The target is a DUF3781 domain-containing protein from Bacillota.

Target sequence: MSKQSVILELIRTHICYTPRVFQRINKKLAVNLSEVEIKDLVNHILIQPDEIKRCGKNYYIRSRKARIELTVNAGNYRLITASKYTEVDGF

Starting nanobody, numbered sequentially along the chain: QLQLVESGGGLVQAGGSMRLSCAASGTISLYLMGWHRQAPGKQRELVAKITLWLAEYDDSVKGRFTISRDNTKNTVYLQMNSLKVEDTAVYYCAAETFIPGSPTYWGQGTQVTVSS

The two are predicted to dock like this:
């Protein structure tokens, strides 16, 4: 298994949520998703993300199809936020 | 399996307007939705797509067509204004997940005919 595949599997199996993150994500993406829908969105992105990078304390995971970046704490696998991005953001 | 049914097509004069609807059999809130069209003898082409938050259009329809979604009704719309004869085609609703390489679900299509 590649290093990226091992990291992805760790994220998929350990990702966790605080109650506040769901409201934050809806605000950041300007959508109105339920907790179940947000978890499903995250799980779909984590099946085969386009990019995983570690920067400081966090993993940054991108889906080009969704135009969404996930931020996950690398120490405890807490989902911190989800953000919009475009392909021209230089990431 | 998500099933998609288009409606709203028909005959319209050039310069006119028409609204297509696509009713889905299930929840579409996490799907990328789109409209494609296929004119006789041509390949099917993307017309418009909409993610959770971003709508994008082919240059040939930009400013004339608007895609929208109503997740509470599991329905996607295509508002078509300033129609041209060149817009004559079968219009297909499409849905897919965010997973690269995942299958696309297609509707049966609805005919739009623009007369001069």

All structures and binding effects described here are computed, and none has been measured.

The first step is W53E, in CDR2 of the binder, and the model suggests that it leaves affinity lower than before. W53 lies against target R67 and K84 and hydrogen-bonds to the R67 backbone. Glutamate gives up these contacts and rests on target V31. Although an acid might seem suited to two basic neighbours, their long side chains appear to prefer a broad ring. The starting design remains the parent, the best design so far and the basis for the next step.

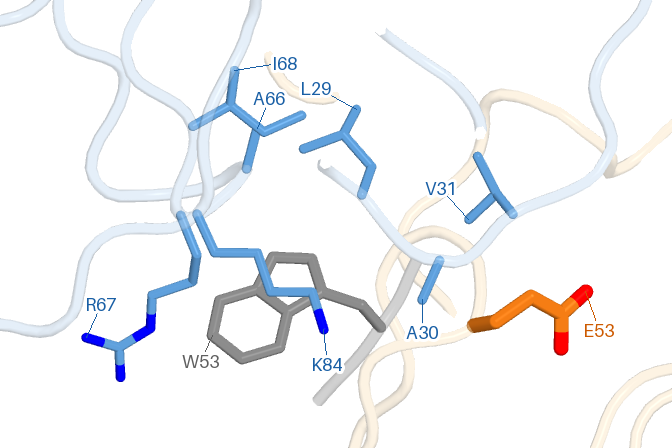
W53E, with the old side chain in gray, the new one in orange, and target residues including V31, R67 and K84 in blue. Dashes in these pictures mark polar contacts in a single prediction; some don't hold up in repeat predictions, and the text doesn't count them.

Under the I99S variant, in CDR3, interaction with the target is expected to be essentially unaffected. Serine loses the contact with target I47 but keeps the main-chain hydrogen bond to target K65. Binder P100 takes over at I47, which may compensate, although binder L30 and S102 also lose contacts. The substitution is not kept.

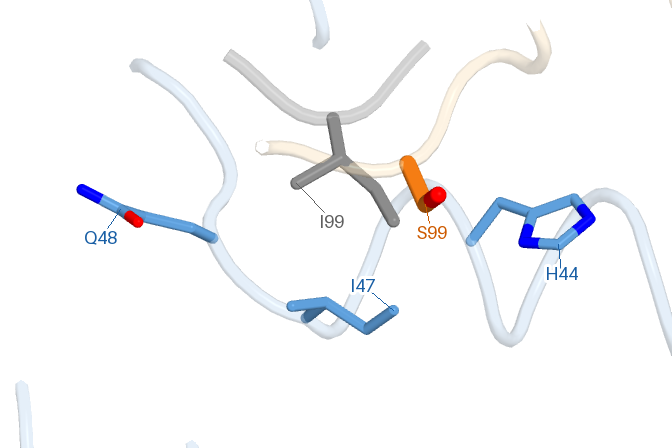
I99S beside target H44, I47 and Q48.

L32H, in CDR1, is predicted to be roughly binding-neutral. Leucine only grazes target K65, whereas histidine sits against both K65 and A66. Meanwhile, binder I99 and S102 lose their hydrogen bonds to K65, so the added packing may simply be traded for polar contacts. The parent retains L32.

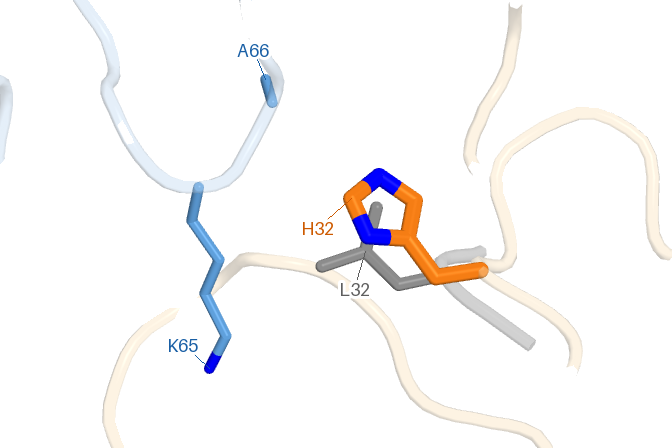
L32H with target K65 and A66.

The model suggests that T97Q, in CDR3, raises affinity for the target. Threonine and glutamine make the same hydrogen bond from their backbone to target K65. The longer amide side chain has no new partner at this step, so the contacts do not explain the gain. The T97Q variant becomes the parent.

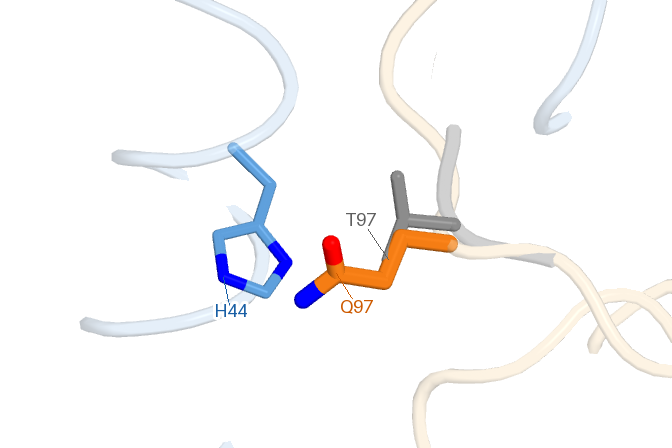
T97Q near target H44.

With Y57R, in CDR2, the modelled interaction is about the same as the parent's. Neither tyrosine nor arginine makes a lasting contact with the target, which probably explains why an aromatic ring can be exchanged for a positive charge to so little effect. Y57 stays.

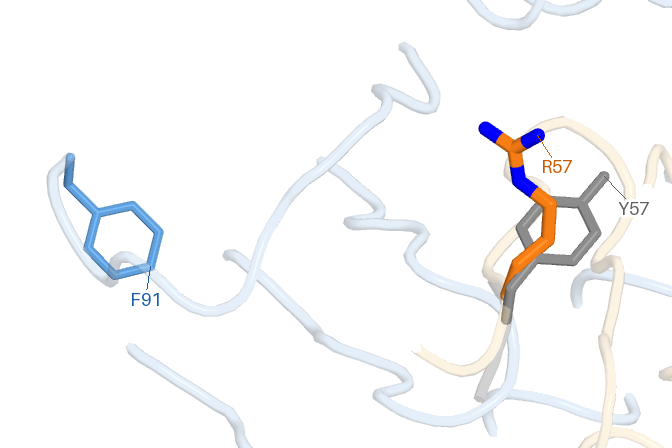
Y57R shown with target F91.

The pair D58Y in CDR2 and P100L in CDR3 is a large predicted loss for binding. D58 has no stable partner, and tyrosine there merely brushes target F91. Leucine at binder position 100 contacts target Q48, as proline does. Losing proline's backbone constraint could loosen CDR3, but this step cannot separate the two substitutions, and both are discarded.

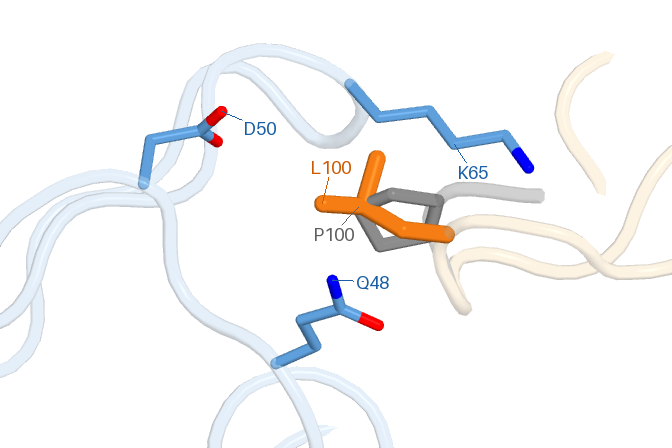
P100L among target Q48, D50 and K65.

The next step, Q97D in CDR3, leaves computed affinity lower than the parent's. Aspartate keeps the backbone bond to target K65 and adds both packing and a hydrogen bond with target H44, while binder I99 reaches target Q48. However, binder S29 loses its hydrogen bond to target E37. That loss, or the cost of drawing a charge out of water, may outweigh the new contacts. Q97 is retained.

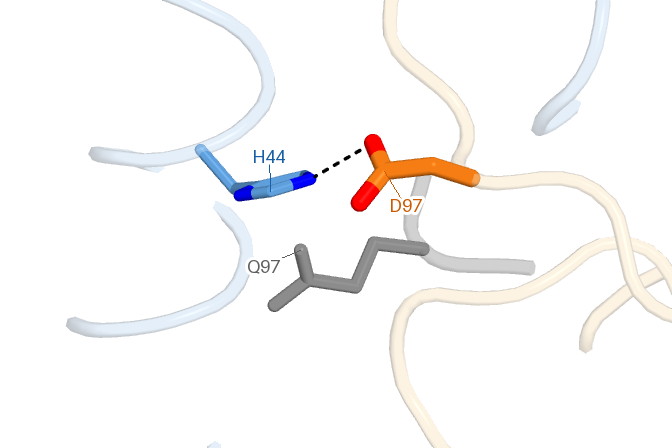
Q97D next to target H44.

Under the E96I variant, in CDR3, interaction is predicted to be strongly disfavoured. E96 lies along target K65 and forms a salt bridge with it, whereas isoleucine hardly reaches the lysine. The hydrogen bonds from binder I99 and S102 to K65 disappear as well. The glutamate therefore seems both to balance the lysine's charge and to organise the loop around it. The parent is unchanged.

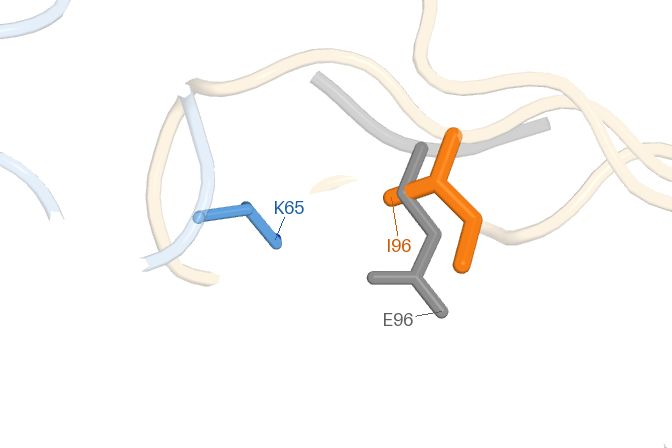
E96I with target K65.

P100W, in CDR3, is a loss for binding in the model. Tryptophan meets target Q48 just as proline does, and its larger surface finds no further partner. Both variants that replace this proline fare poorly, consistent with a role in shaping the loop, though the contacts alone offer no explanation. P100 is kept.

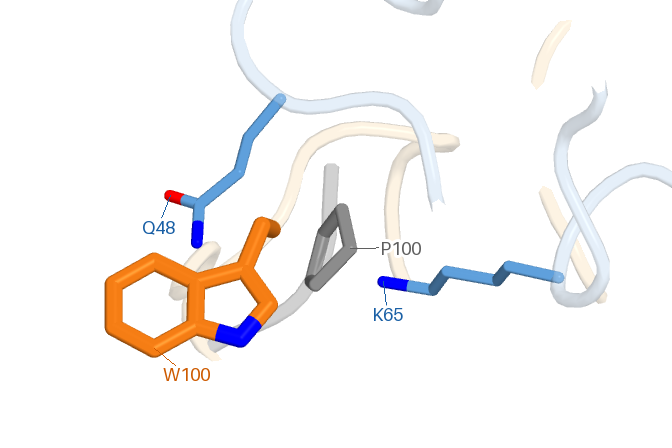
P100W beside target Q48 and K65.

The model suggests that F98Q, also in CDR3, leaves affinity far lower than before. In the parent, the phenyl ring rests on target K65 and A66. Glutamine keeps only A66, and binder T51 loses its own contact with that residue, while binder L30 gains one with target L33. A flexible polar amide is probably a poor replacement for the ring's nonpolar face. The substitution is dropped.

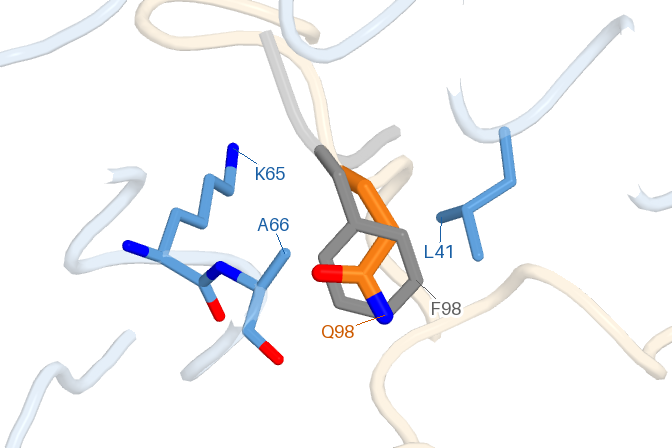
F98Q among target L41, K65 and A66.

With S29L, in CDR1, interaction with the target is expected to be favoured. Serine's hydrogen bond to target E37 gives way to leucine packing against the same residue. Binder Q97 and F98 now reach target H44, and binder I99 reaches target Q48, although binder L30 leaves target D40. An exposed hydrogen bond is often worth little because water competes for it, so the gain may reflect better packing here and along CDR3. S29L joins T97Q in the parent.

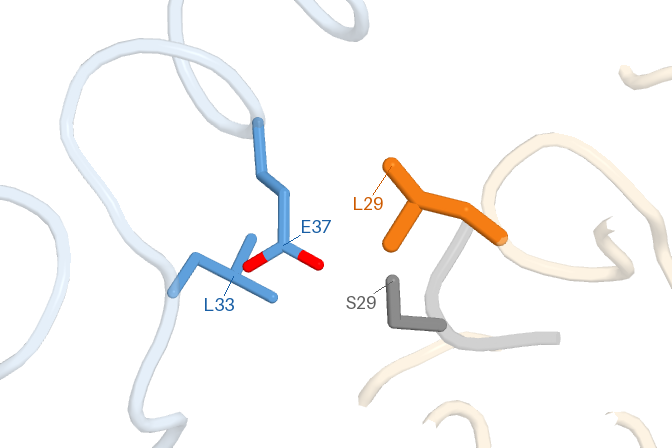
S29L near target L33 and E37.

Together, T51N and W53Y in CDR2 are a predicted gain for binding. Asparagine preserves threonine's contact with target A66 and adds hydrogen bonds to the backbone of target K65 and A66. Tyrosine lacks the bond that tryptophan makes to the A66 backbone in this parent, but still lies against target R67 and K84 and bonds to the R67 backbone. Binder L30 also regains target D40, and binder P100 meets target D50. The pair may satisfy the target's main chain better while preserving aromatic packing. Neither substitution can be credited alone, and both are carried forward.

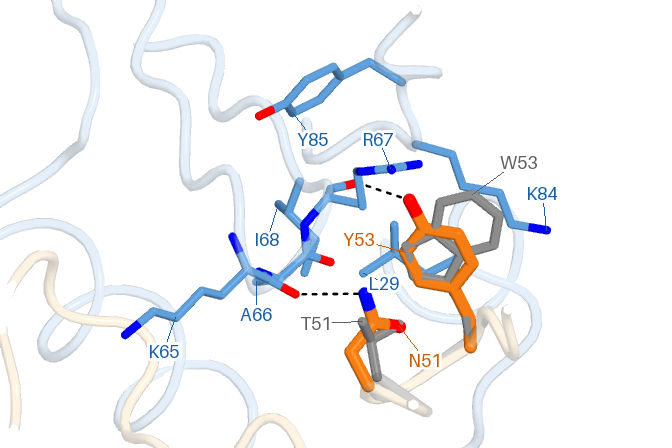
T51N and W53Y with target residues including K65, A66, R67 and K84.

Combining N51D and L54P in CDR2 leaves modelled affinity far below the parent's. Before the change, N51 bonds to the backbone of target K65 and A66, and L54 leans on target R67. The variant cannot be placed reliably on the target, so its contacts are unknown. Aspartate lacks asparagine's side-chain hydrogen-bond donor, and proline restricts the backbone, so either could disrupt this loop. Neither is adopted.

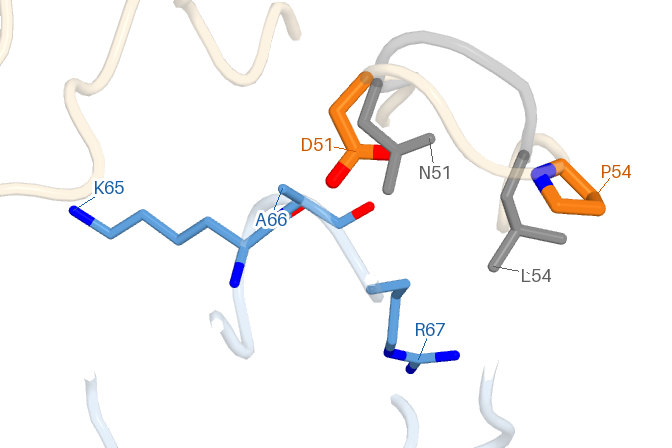
N51D and L54P, overlaid on the parent's pose, with target K65, A66 and R67.

Under the D58M variant, in CDR2, the predicted interaction is largely unaffected. Aspartate makes only a glancing contact with target F91, and methionine makes no consistent contact at all. The position appears peripheral to the interface, and the parent keeps D58.

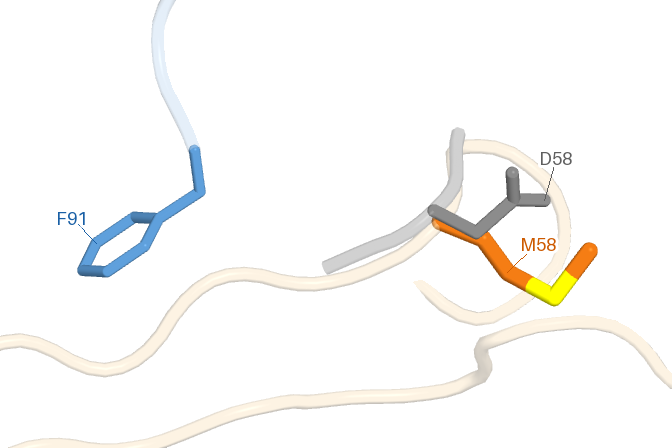
D58M shown with target F91.

I99W, in CDR3, is a computed loss for binding. Tryptophan retains isoleucine's contacts with target H44, I47 and Q48 and its backbone bond to target K65. Binder F98 gains a backbone hydrogen bond to H44, but binder E96 no longer packs along K65. Since serine is tolerated here in the starting design, excess bulk that disturbs the neighbouring residues is a plausible cause. I99 stays.

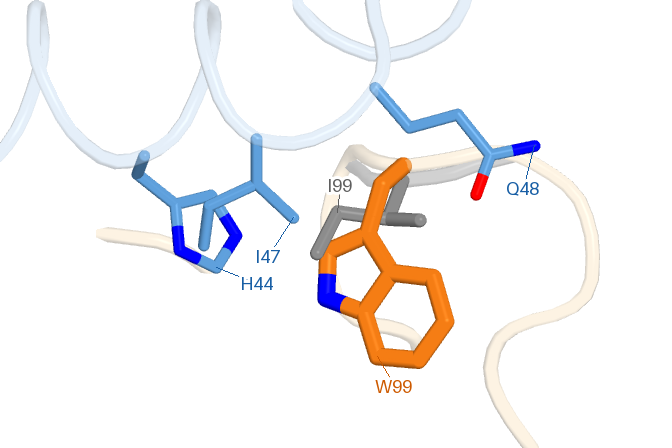
I99W beside target H44, I47 and Q48.

The model suggests that F98L with I99S, both in CDR3, lowers affinity. Leucine holds target K65 and A66 but falls short of L41 and H44, which phenylalanine covers. Serine keeps the backbone bond to K65 and gives up target H44, I47 and Q48. Binder Q97 also loses H44, while binder L29 picks up target L33. Reduced coverage of the target helix is the likely cost. The earlier neutral result for I99S comes from a different parent, so F98L cannot take all the blame. The pair is set aside.

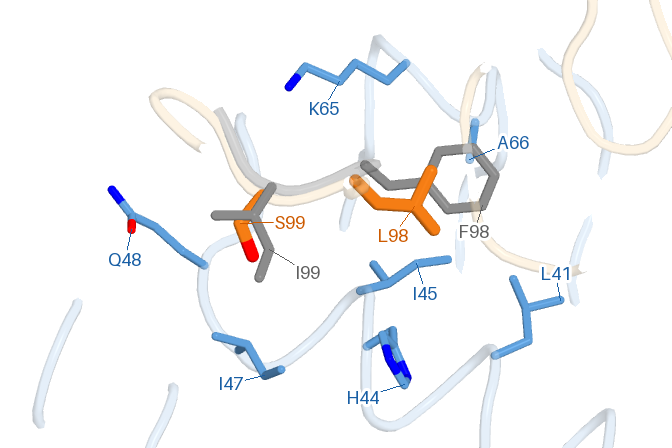
F98L and I99S with target residues including L41, H44, I47, Q48, K65 and A66.

With L29F in CDR1 and F98S in CDR3, interaction is expected to be strongly disfavoured. Phenylalanine at binder position 29 contacts target E37, as leucine does. Serine at position 98 hydrogen-bonds to target H44 but loses all the ring's packing against target L41, H44, K65 and A66. Binder L32 and E96 also stop packing against K65, and binder N51 against A66. These changes and the F98Q result point to the missing ring, although L29F may contribute. Neither substitution is kept.

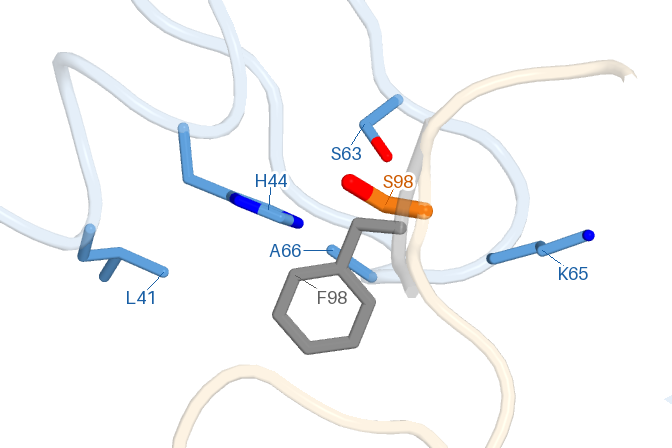
F98S among target L41, H44, S63, K65 and A66.

The best design overall carries S29L, T51N, W53Y and T97Q, and is predicted to bind far better than the starting nanobody, with a confidently modelled interface.

Final sequence: QLQLVESGGGLVQAGGSMRLSCAASGTILLYLMGWHRQAPGKQRELVAKINLYLAEYDDSVKGRFTISRDNTKNTVYLQMNSLKVEDTAVYYCAAEQFIPGSPTYWGQGTQVTVSS

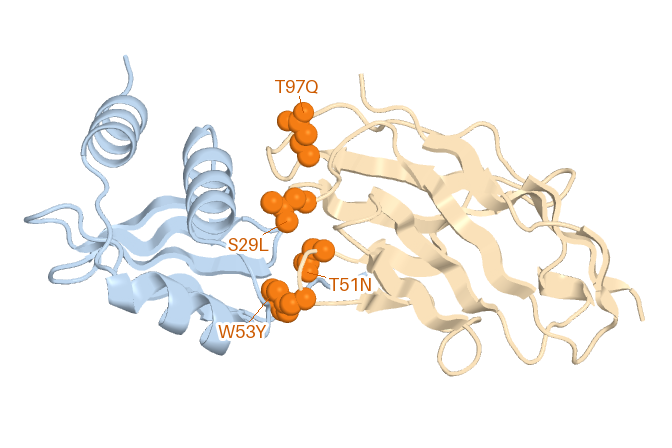
The final complex, with the target in pale blue, the binder in pale orange, and side chains that differ from the start as orange spheres.

The predictions favour a binder that engages target K65, A66 and R67 while covering the helical surface from E37 to I47. In CDR3, this calls for an acidic glutamate at position 96 to pair with target K65, and an aromatic phenylalanine at 98 to span the helix and the K65–A66 loop. Glutamine is preferred to threonine or aspartate at binder position 97, isoleucine is large enough at 99, and proline is best retained at 100.

In CDR2, the favoured combination is asparagine at 51, bonding to the target backbone, with tyrosine at 53 against target R67 and K84. Binder L54 and E56 add packing and a salt bridge at R67, though neither is tested alone. In CDR1, nonpolar leucine is preferred to serine at 29. Single substitutions at binder positions 32, 57 and 58 make little difference. The predictions argue against removing the charge at 96, replacing the ring at 98, placing an acid at 53 or 97, introducing tryptophan at 99 or 100, and combining N51D with L54P or D58Y with P100L.